A phenylalanine set in a helix, with two arginines for company, marks a patch on the target, a bacterial SET domain-containing protein. The binder is a nanobody, numbered sequentially along its chain. All structures and binding effects here are model predictions, and experiments might show something different.

The target: MKKANIQPFFIIRSSSHGLGVFAIKDIKKGHVLFKMTGLIKEAPTRTSVQVGKHKHIEDRLAGFVNHSCHPTARIAKRAKSLISLRDVHKGDEVTFNYNKNEDKLAAPFKCDCCNKTICGRRNRRRQ

The starting nanobody: EVQLVESGGGVVQPGGSLRLSCVASRIDFSSASMAWYRQTPGNQRDWLATIAFDDFTLYADSVKGRFTVSRDNAKNTVYLQMNSLRPEDTALYYCRDHPPSYWGQGTLVTVSS

The two are predicted to dock like this:
């Protein structure tokens, strides 16, 4: 009996920018990478992924998926799944665009690759 | 904002043990995943161990069986128990949250033969 605490095709691995989720096999464009499971909360946390209005899922693996302005994946919110946006090769990092998916992040930060502030879609300041 | 303060480093003999601590402030610690890294001069920081928000742990092969990561959410603290230390474990040790914040100053571990 295999104990599986991580999805069978992905691992958590260190990169120059911290921890991330990486594919350990090739996956074609448009496929489900993995389905998120876990508790759904009404407000975002540092590791949650938004799956609906006031619905934020705490999934162990997805909590390590980093932001990219040019992501390999998107969130299919109703299916609570990550879907590949292009062919994902062994060793590629799984990423999604936090600014497109999240209304508001619990812990905003600056993107190392482009210096954009990553805080969610509702990031406008009103004077 | 988020601050990470490592402590517990020092000088030990080969085969010895140390326990490192990392106290995090201004963070929702119970929902954070925490990791330990180390760095020698001239090299990138190497990942060692991770403890997820739900206490799931992962280890680099180089430390598996010798190092143990744990957390105490009431104290906003993550620990690294280091046993069977070798001279190769000499490094500056850092903790980091995920999603990542800033690096702290680290705590120096010296294993002297």

Each mutant is built on the template, the best design so far. Initially that is the starting nanobody, which has no reliable placement on the target and thus no contacts to read.

The first mutant has tryptophan in place of Asp28 in CDR1, with glutamine for His98 and glutamate for Pro99 in CDR3. The set is predicted to be deleterious. No clear binding mode emerges to explain why.

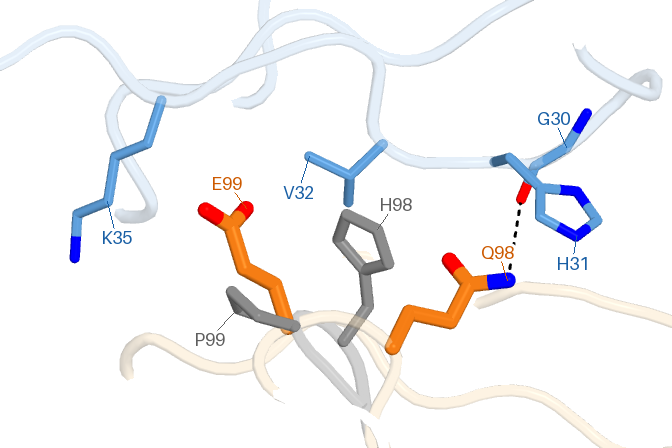
Glutamine for His98 and glutamate for Pro99 near target Gly30, His31, Val32 and Lys35, with the old binder overlaid on the new pose (old side chains gray, new orange, target blue). In every panel, a dashed line is a polar contact in that particular model; the text follows the consensus of the predictions, so the two can differ.

Tyrosine in place of His98, tried alone, is predicted to be deleterious. The nanobody's position stays uncertain.

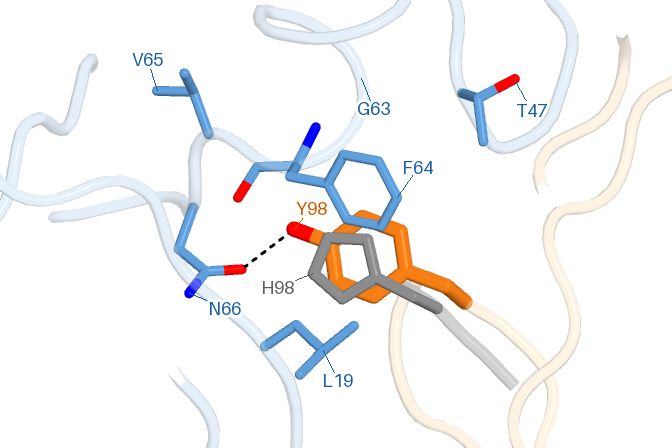
Tyrosine for His98, near target Gly63, Phe64, Val65 and Asn66.

In CDR2, proline goes in place of Asp54. The predicted effect is deleterious. Proline removes a charge and restricts the backbone, but without a settled complex either explanation is a guess.

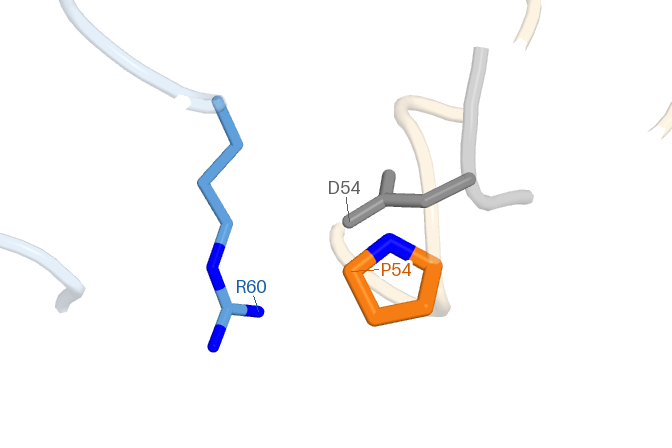
Proline for Asp54, beside target Arg60.

Phenylalanine in place of Tyr102 takes a hydroxyl off CDR3. This swap is predicted to be neutral and is not kept; the placement remains unresolved.

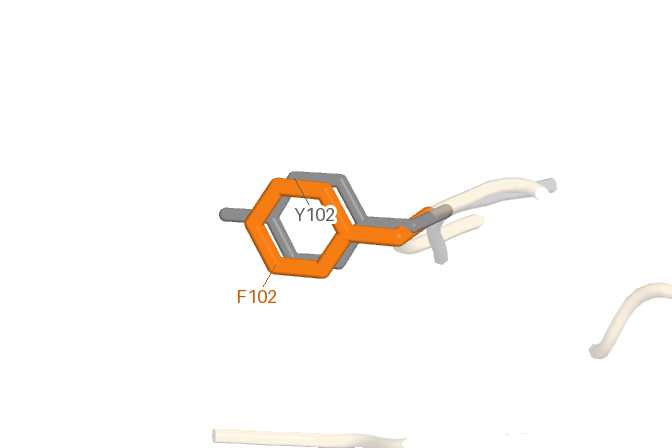
Phenylalanine for Tyr102, with no target residue near enough to draw.

Serine in place of Thr50 trims a methyl group from CDR2. It is predicted to be deleterious, with no dependable contacts to supply a reason.

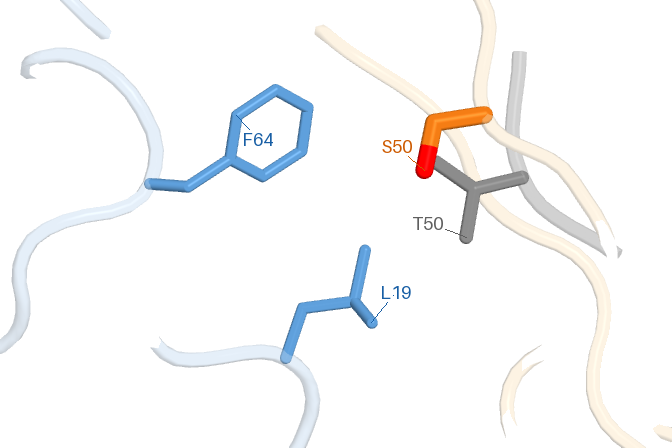
Serine for Thr50, with target Leu19 and Phe64.

Still on the starting sequence, the next mutant puts tyrosine in place of Ser33 in CDR1, arginine in place of His98 and phenylalanine in place of Pro99. Together they are predicted to be beneficial, and this becomes the template.

A defined complex now appears. Tyr33 lies against target Thr47, Gly63 and Phe64 and hydrogen-bonds to the backbone of Arg60. Arg98 rests on target Gly63 and Phe64, hydrogen-bonding to their backbone, to that of Val65, and to Asn66. Phe99 meets target Arg46 and Tyr98. Arginine's several donors suit exposed carbonyls, and the rings probably add buried surface, though no single swap can claim the gain.

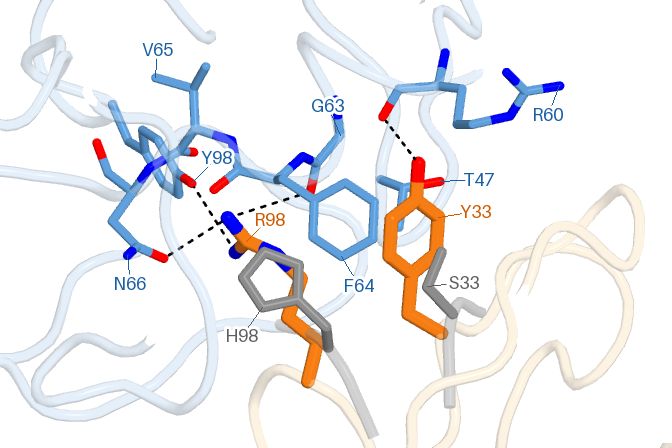
Arginine for His98 and tyrosine for Ser33, among target Thr47, Arg60, Gly63, Phe64, Val65 and Asn66.

Valine now goes in place of Tyr33, with alanine for Asp54 and leucine for Phe56 in CDR2. In the template, Asp54 forms a salt bridge with target Arg60, while Phe56 leans on that arginine and on Ile6. The combination is predicted to be strongly deleterious. The complex loses definition, perhaps because three contacts with Arg60 are disturbed at once.

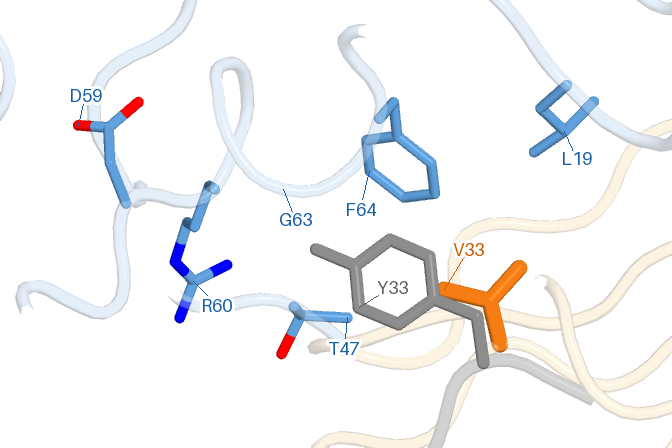
Valine for Tyr33, with target Thr47, Arg60, Gly63 and Phe64.

Another mutant has glutamine in place of Tyr33, plus tyrosine for Phe53 and arginine for Leu58 in CDR2. Phe53 sits against target Glu58 and Arg60, and Leu58 against target Ile12 and Phe64. Here the prediction is strongly deleterious, and no trustworthy placement survives. A charge facing those two hydrophobic residues could be costly, but the swaps cannot be separated.

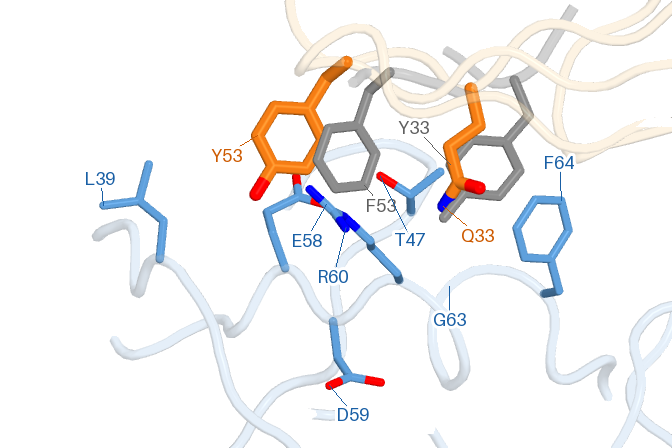
Glutamine for Tyr33 and tyrosine for Phe53, near target Thr47, Glu58, Arg60 and Phe64.

Glutamine in place of Phe56 changes only the ring that touches target Ile6 and Arg60. This is predicted to be strongly deleterious, leaving the binding mode undefined. A flexible amide probably covers the isoleucine and the arginine's aliphatic stem poorly.

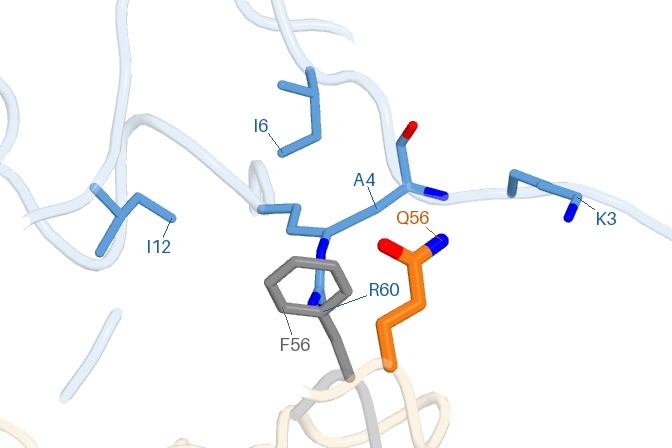
Glutamine for Phe56, near target Ile6, Ile12 and Arg60.

Next come valine in place of Ile27, glutamate in place of Asp28 and histidine in place of Phe53. In CDR1, Ile27 contacts target Arg46 and Asp28 only grazes Thr45 and Arg46; Phe53 covers target Glu58 and Arg60. The trio is predicted to be strongly deleterious. The placement becomes unreliable, possibly through thinner packing on both arginines.

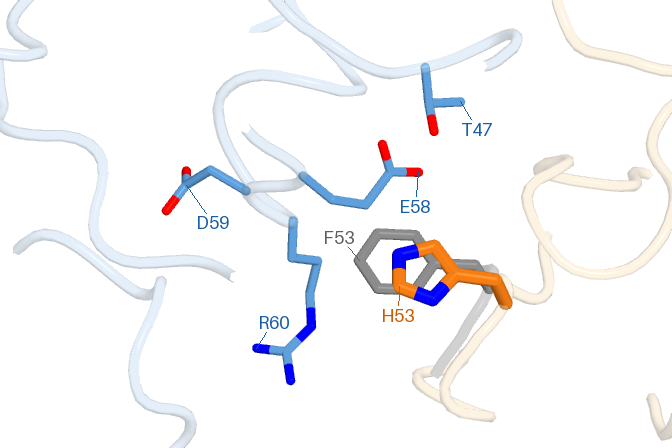
Histidine for Phe53, overlaid on the earlier design's pose, with target Thr47, Glu58, Asp59 and Arg60.

Threonine in place of Phe99 exchanges the ring beside target Arg46 and Tyr98 for a small polar group. A strongly deleterious effect is predicted, and the nanobody no longer settles convincingly. Threonine is presumably too short to span those side chains.

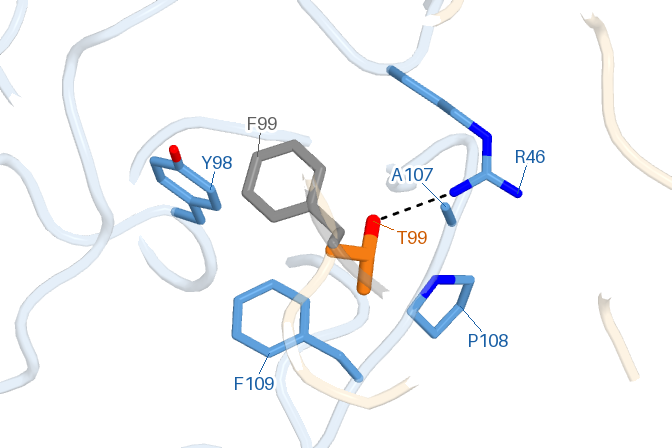
Threonine for Phe99, with target Arg46, Tyr98, Ala107 and Phe109.

Tyrosine in place of Phe53, now alone, adds a hydroxyl to the ring against target Glu58 and Arg60. The swap is predicted to be deleterious. Its contacts cannot be read with confidence, but the hydroxyl may lack room or a partner.

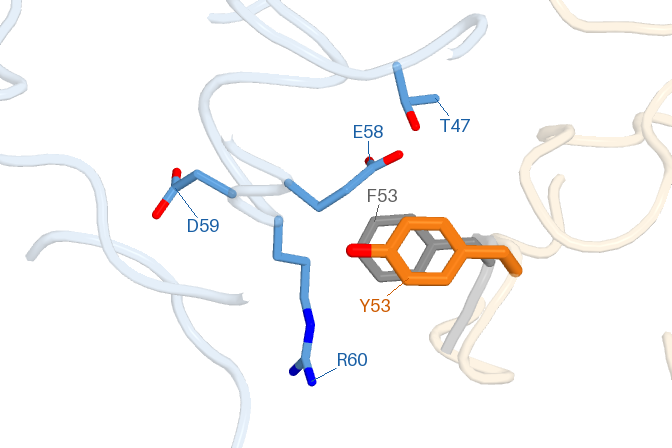
Tyrosine for Phe53, beside target Thr47, Glu58, Asp59 and Arg60.

Asparagine in place of Tyr33 puts a short amide where the phenol touches target Thr47, Gly63, Phe64 and the Arg60 backbone. It is predicted to be beneficial and joins the template. Asn33 keeps only the Phe64 contact, but binder Ala52 now reaches Phe64 too, and Phe53 gains target Thr47 and Asp59. The smaller residue seems to let CDR2 close in. Valine and glutamine are also smaller, but they came with other swaps, so their own effects are unknown.

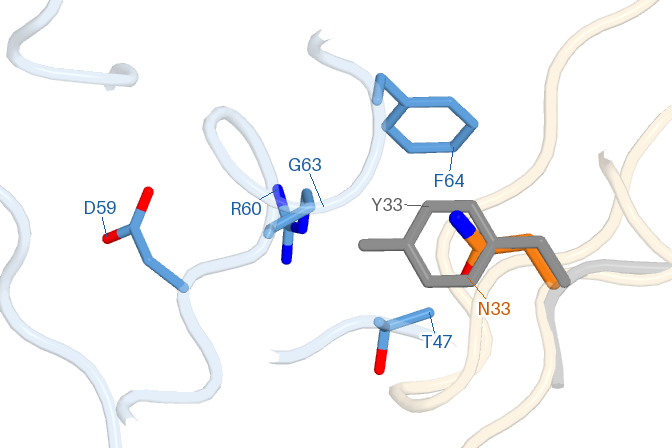
Asparagine for Tyr33, with target Thr47, Asp59, Arg60, Gly63 and Phe64.

On this template go glutamine in place of Ile27, isoleucine in place of Ala32 and serine in place of Asp97. Ile27 rests on target Arg46, Ala32 brushes Arg46 and Thr47, and Asp97 in CDR3 makes a salt bridge to Arg46. The mutant is predicted to be strongly deleterious and has no clear placement. Disruption around Arg46 is the likely cause, whichever swap matters most.

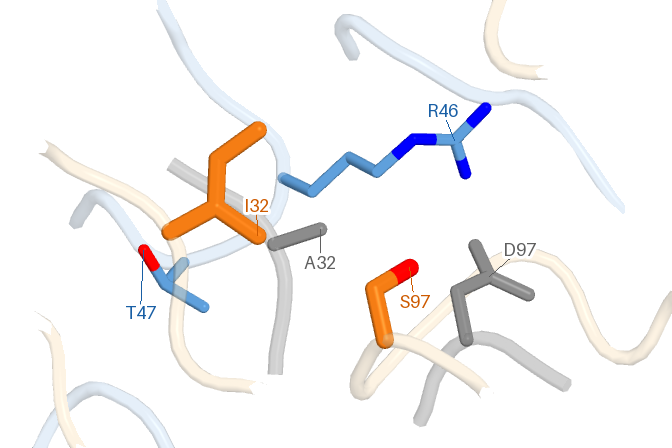
Serine for Asp97 and isoleucine for Ala32, beside target Arg46 and Thr47.

Threonine in place of Ser31 adds a methyl to a CDR1 residue that touches target Thr45, hydrogen-bonds to the Arg46 backbone, and bonds through its own backbone to Thr47. The prediction is deleterious. Thr31 retains the Thr45 and Thr47 contacts but drops the bond to Arg46, and framework Trp47 parts from target Ser14. The branch may turn the hydroxyl away from its partner.

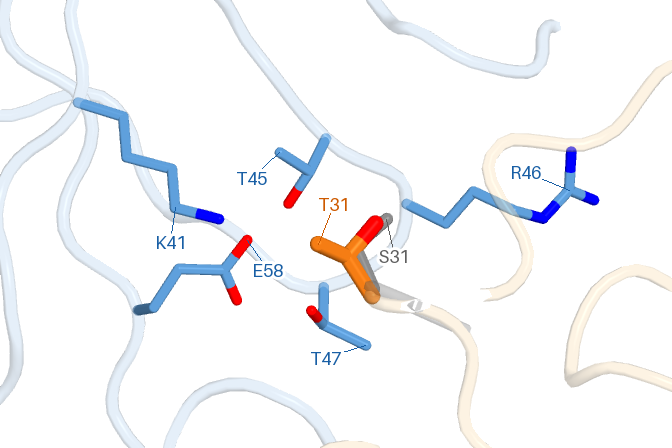
Threonine for Ser31, near target Thr45, Arg46 and Thr47.

Tryptophan in place of Asp54 sets a large ring where the carboxylate pairs with target Arg60. This is predicted to be strongly deleterious, and the complex becomes indistinct. Tryptophan can stack on arginine, but apparently that does not repay the lost charge pair or added bulk.

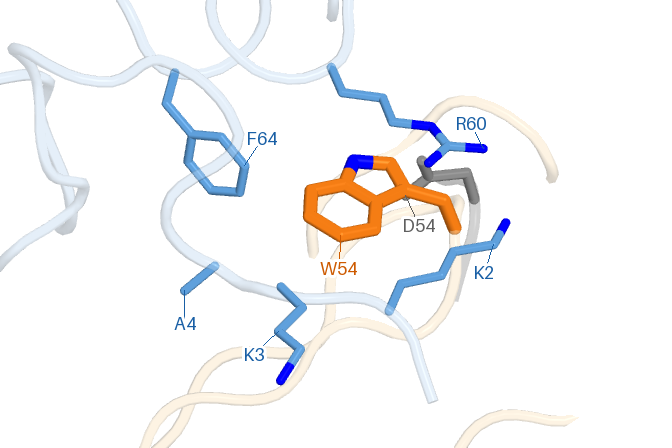
Tryptophan for Asp54, near target Lys2, Lys3, Arg60 and Phe64.

Valine in place of Thr50 trades a hydroxyl for a methyl against target Leu19 and Phe64. The swap is predicted to be beneficial and is carried forward. Val50 touches the same two residues, so the gain probably comes from offering them a wholly nonpolar surface of similar shape. That fits the earlier result with the smaller, more polar serine.

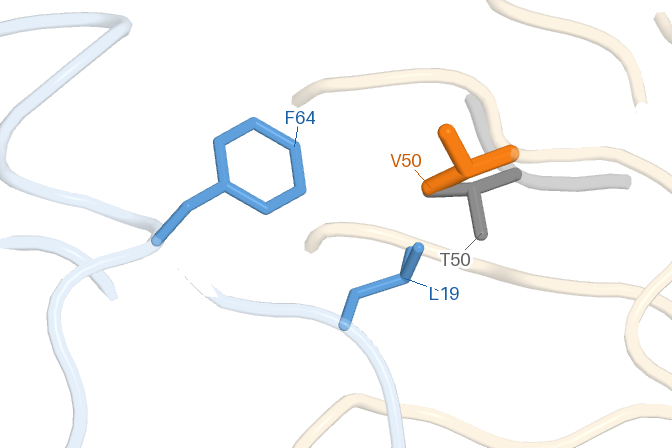
Valine for Thr50, with target Leu19 and Phe64.

Histidine in place of Phe53 alters a ring that now spans target Thr47, Glu58, Asp59 and Arg60. It is predicted to be strongly deleterious. His53 still touches Thr47 and Glu58 and gains a hydrogen bond to Glu58, but loses Asp59 and Arg60, while Phe99 comes away from target Arg46 and Ala107. As tyrosine also suggests, broad nonpolar coverage seems worth more here than a polar group.

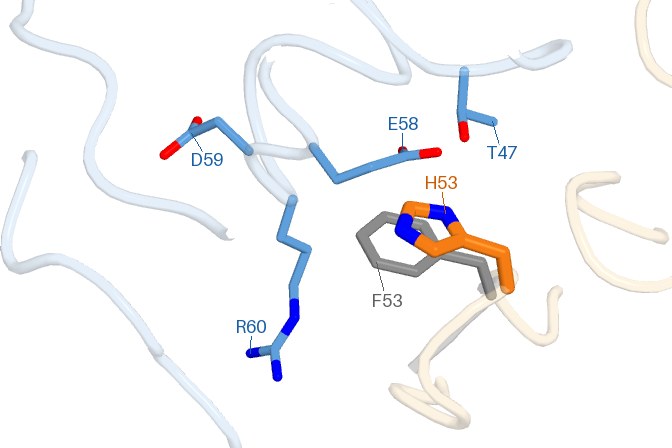
Histidine for Phe53, among target Thr47, Glu58, Asp59 and Arg60.

The best design therefore carries asparagine in place of Ser33, valine in place of Thr50, arginine in place of His98 and phenylalanine in place of Pro99. Together these are predicted to be strongly beneficial relative to the start, although the modelled interface is only moderately certain.

Its sequence: EVQLVESGGGVVQPGGSLRLSCVASRIDFSSANMAWYRQTPGNQRDWLAVIAFDDFTLYADSVKGRFTVSRDNAKNTVYLQMNSLRPEDTALYYCRDRFPSYWGQGTLVTVSS

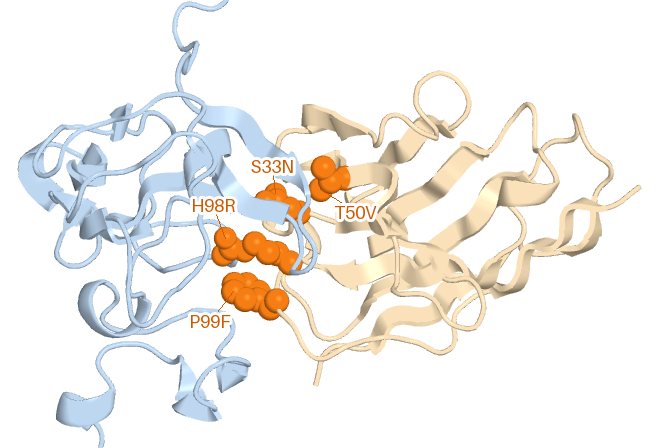
The final complex, with the target pale blue, the binder pale orange and the side chains that differ from the start as orange spheres.

The predictions favor a binder that surrounds target Phe64 and Leu19 with compact side chains: Asn33, Ala52 and a nonpolar Val50. Binder Trp47 and Leu58 extend the cover to target Ser14 and Ile12. Both target arginines are best met with an acid plus hydrophobic packing, Arg60 by Asp54, Phe53 and Phe56, and Arg46 by Asp97, Ile27 and Phe99, though Asp97 and Ile27 are never changed alone. Phe99 also reaches target Ala107 and Phe109. Hydrogen bonds come from an unbranched Ser31 and from Arg98, which in the final model engages target Tyr98 and the backbone of Gly63 and Val65.

The predictions disfavor polar replacements for the phenylalanines at binder positions 53, 56 and 99, a branch at 31, and a bulky ring in place of the acid at 54.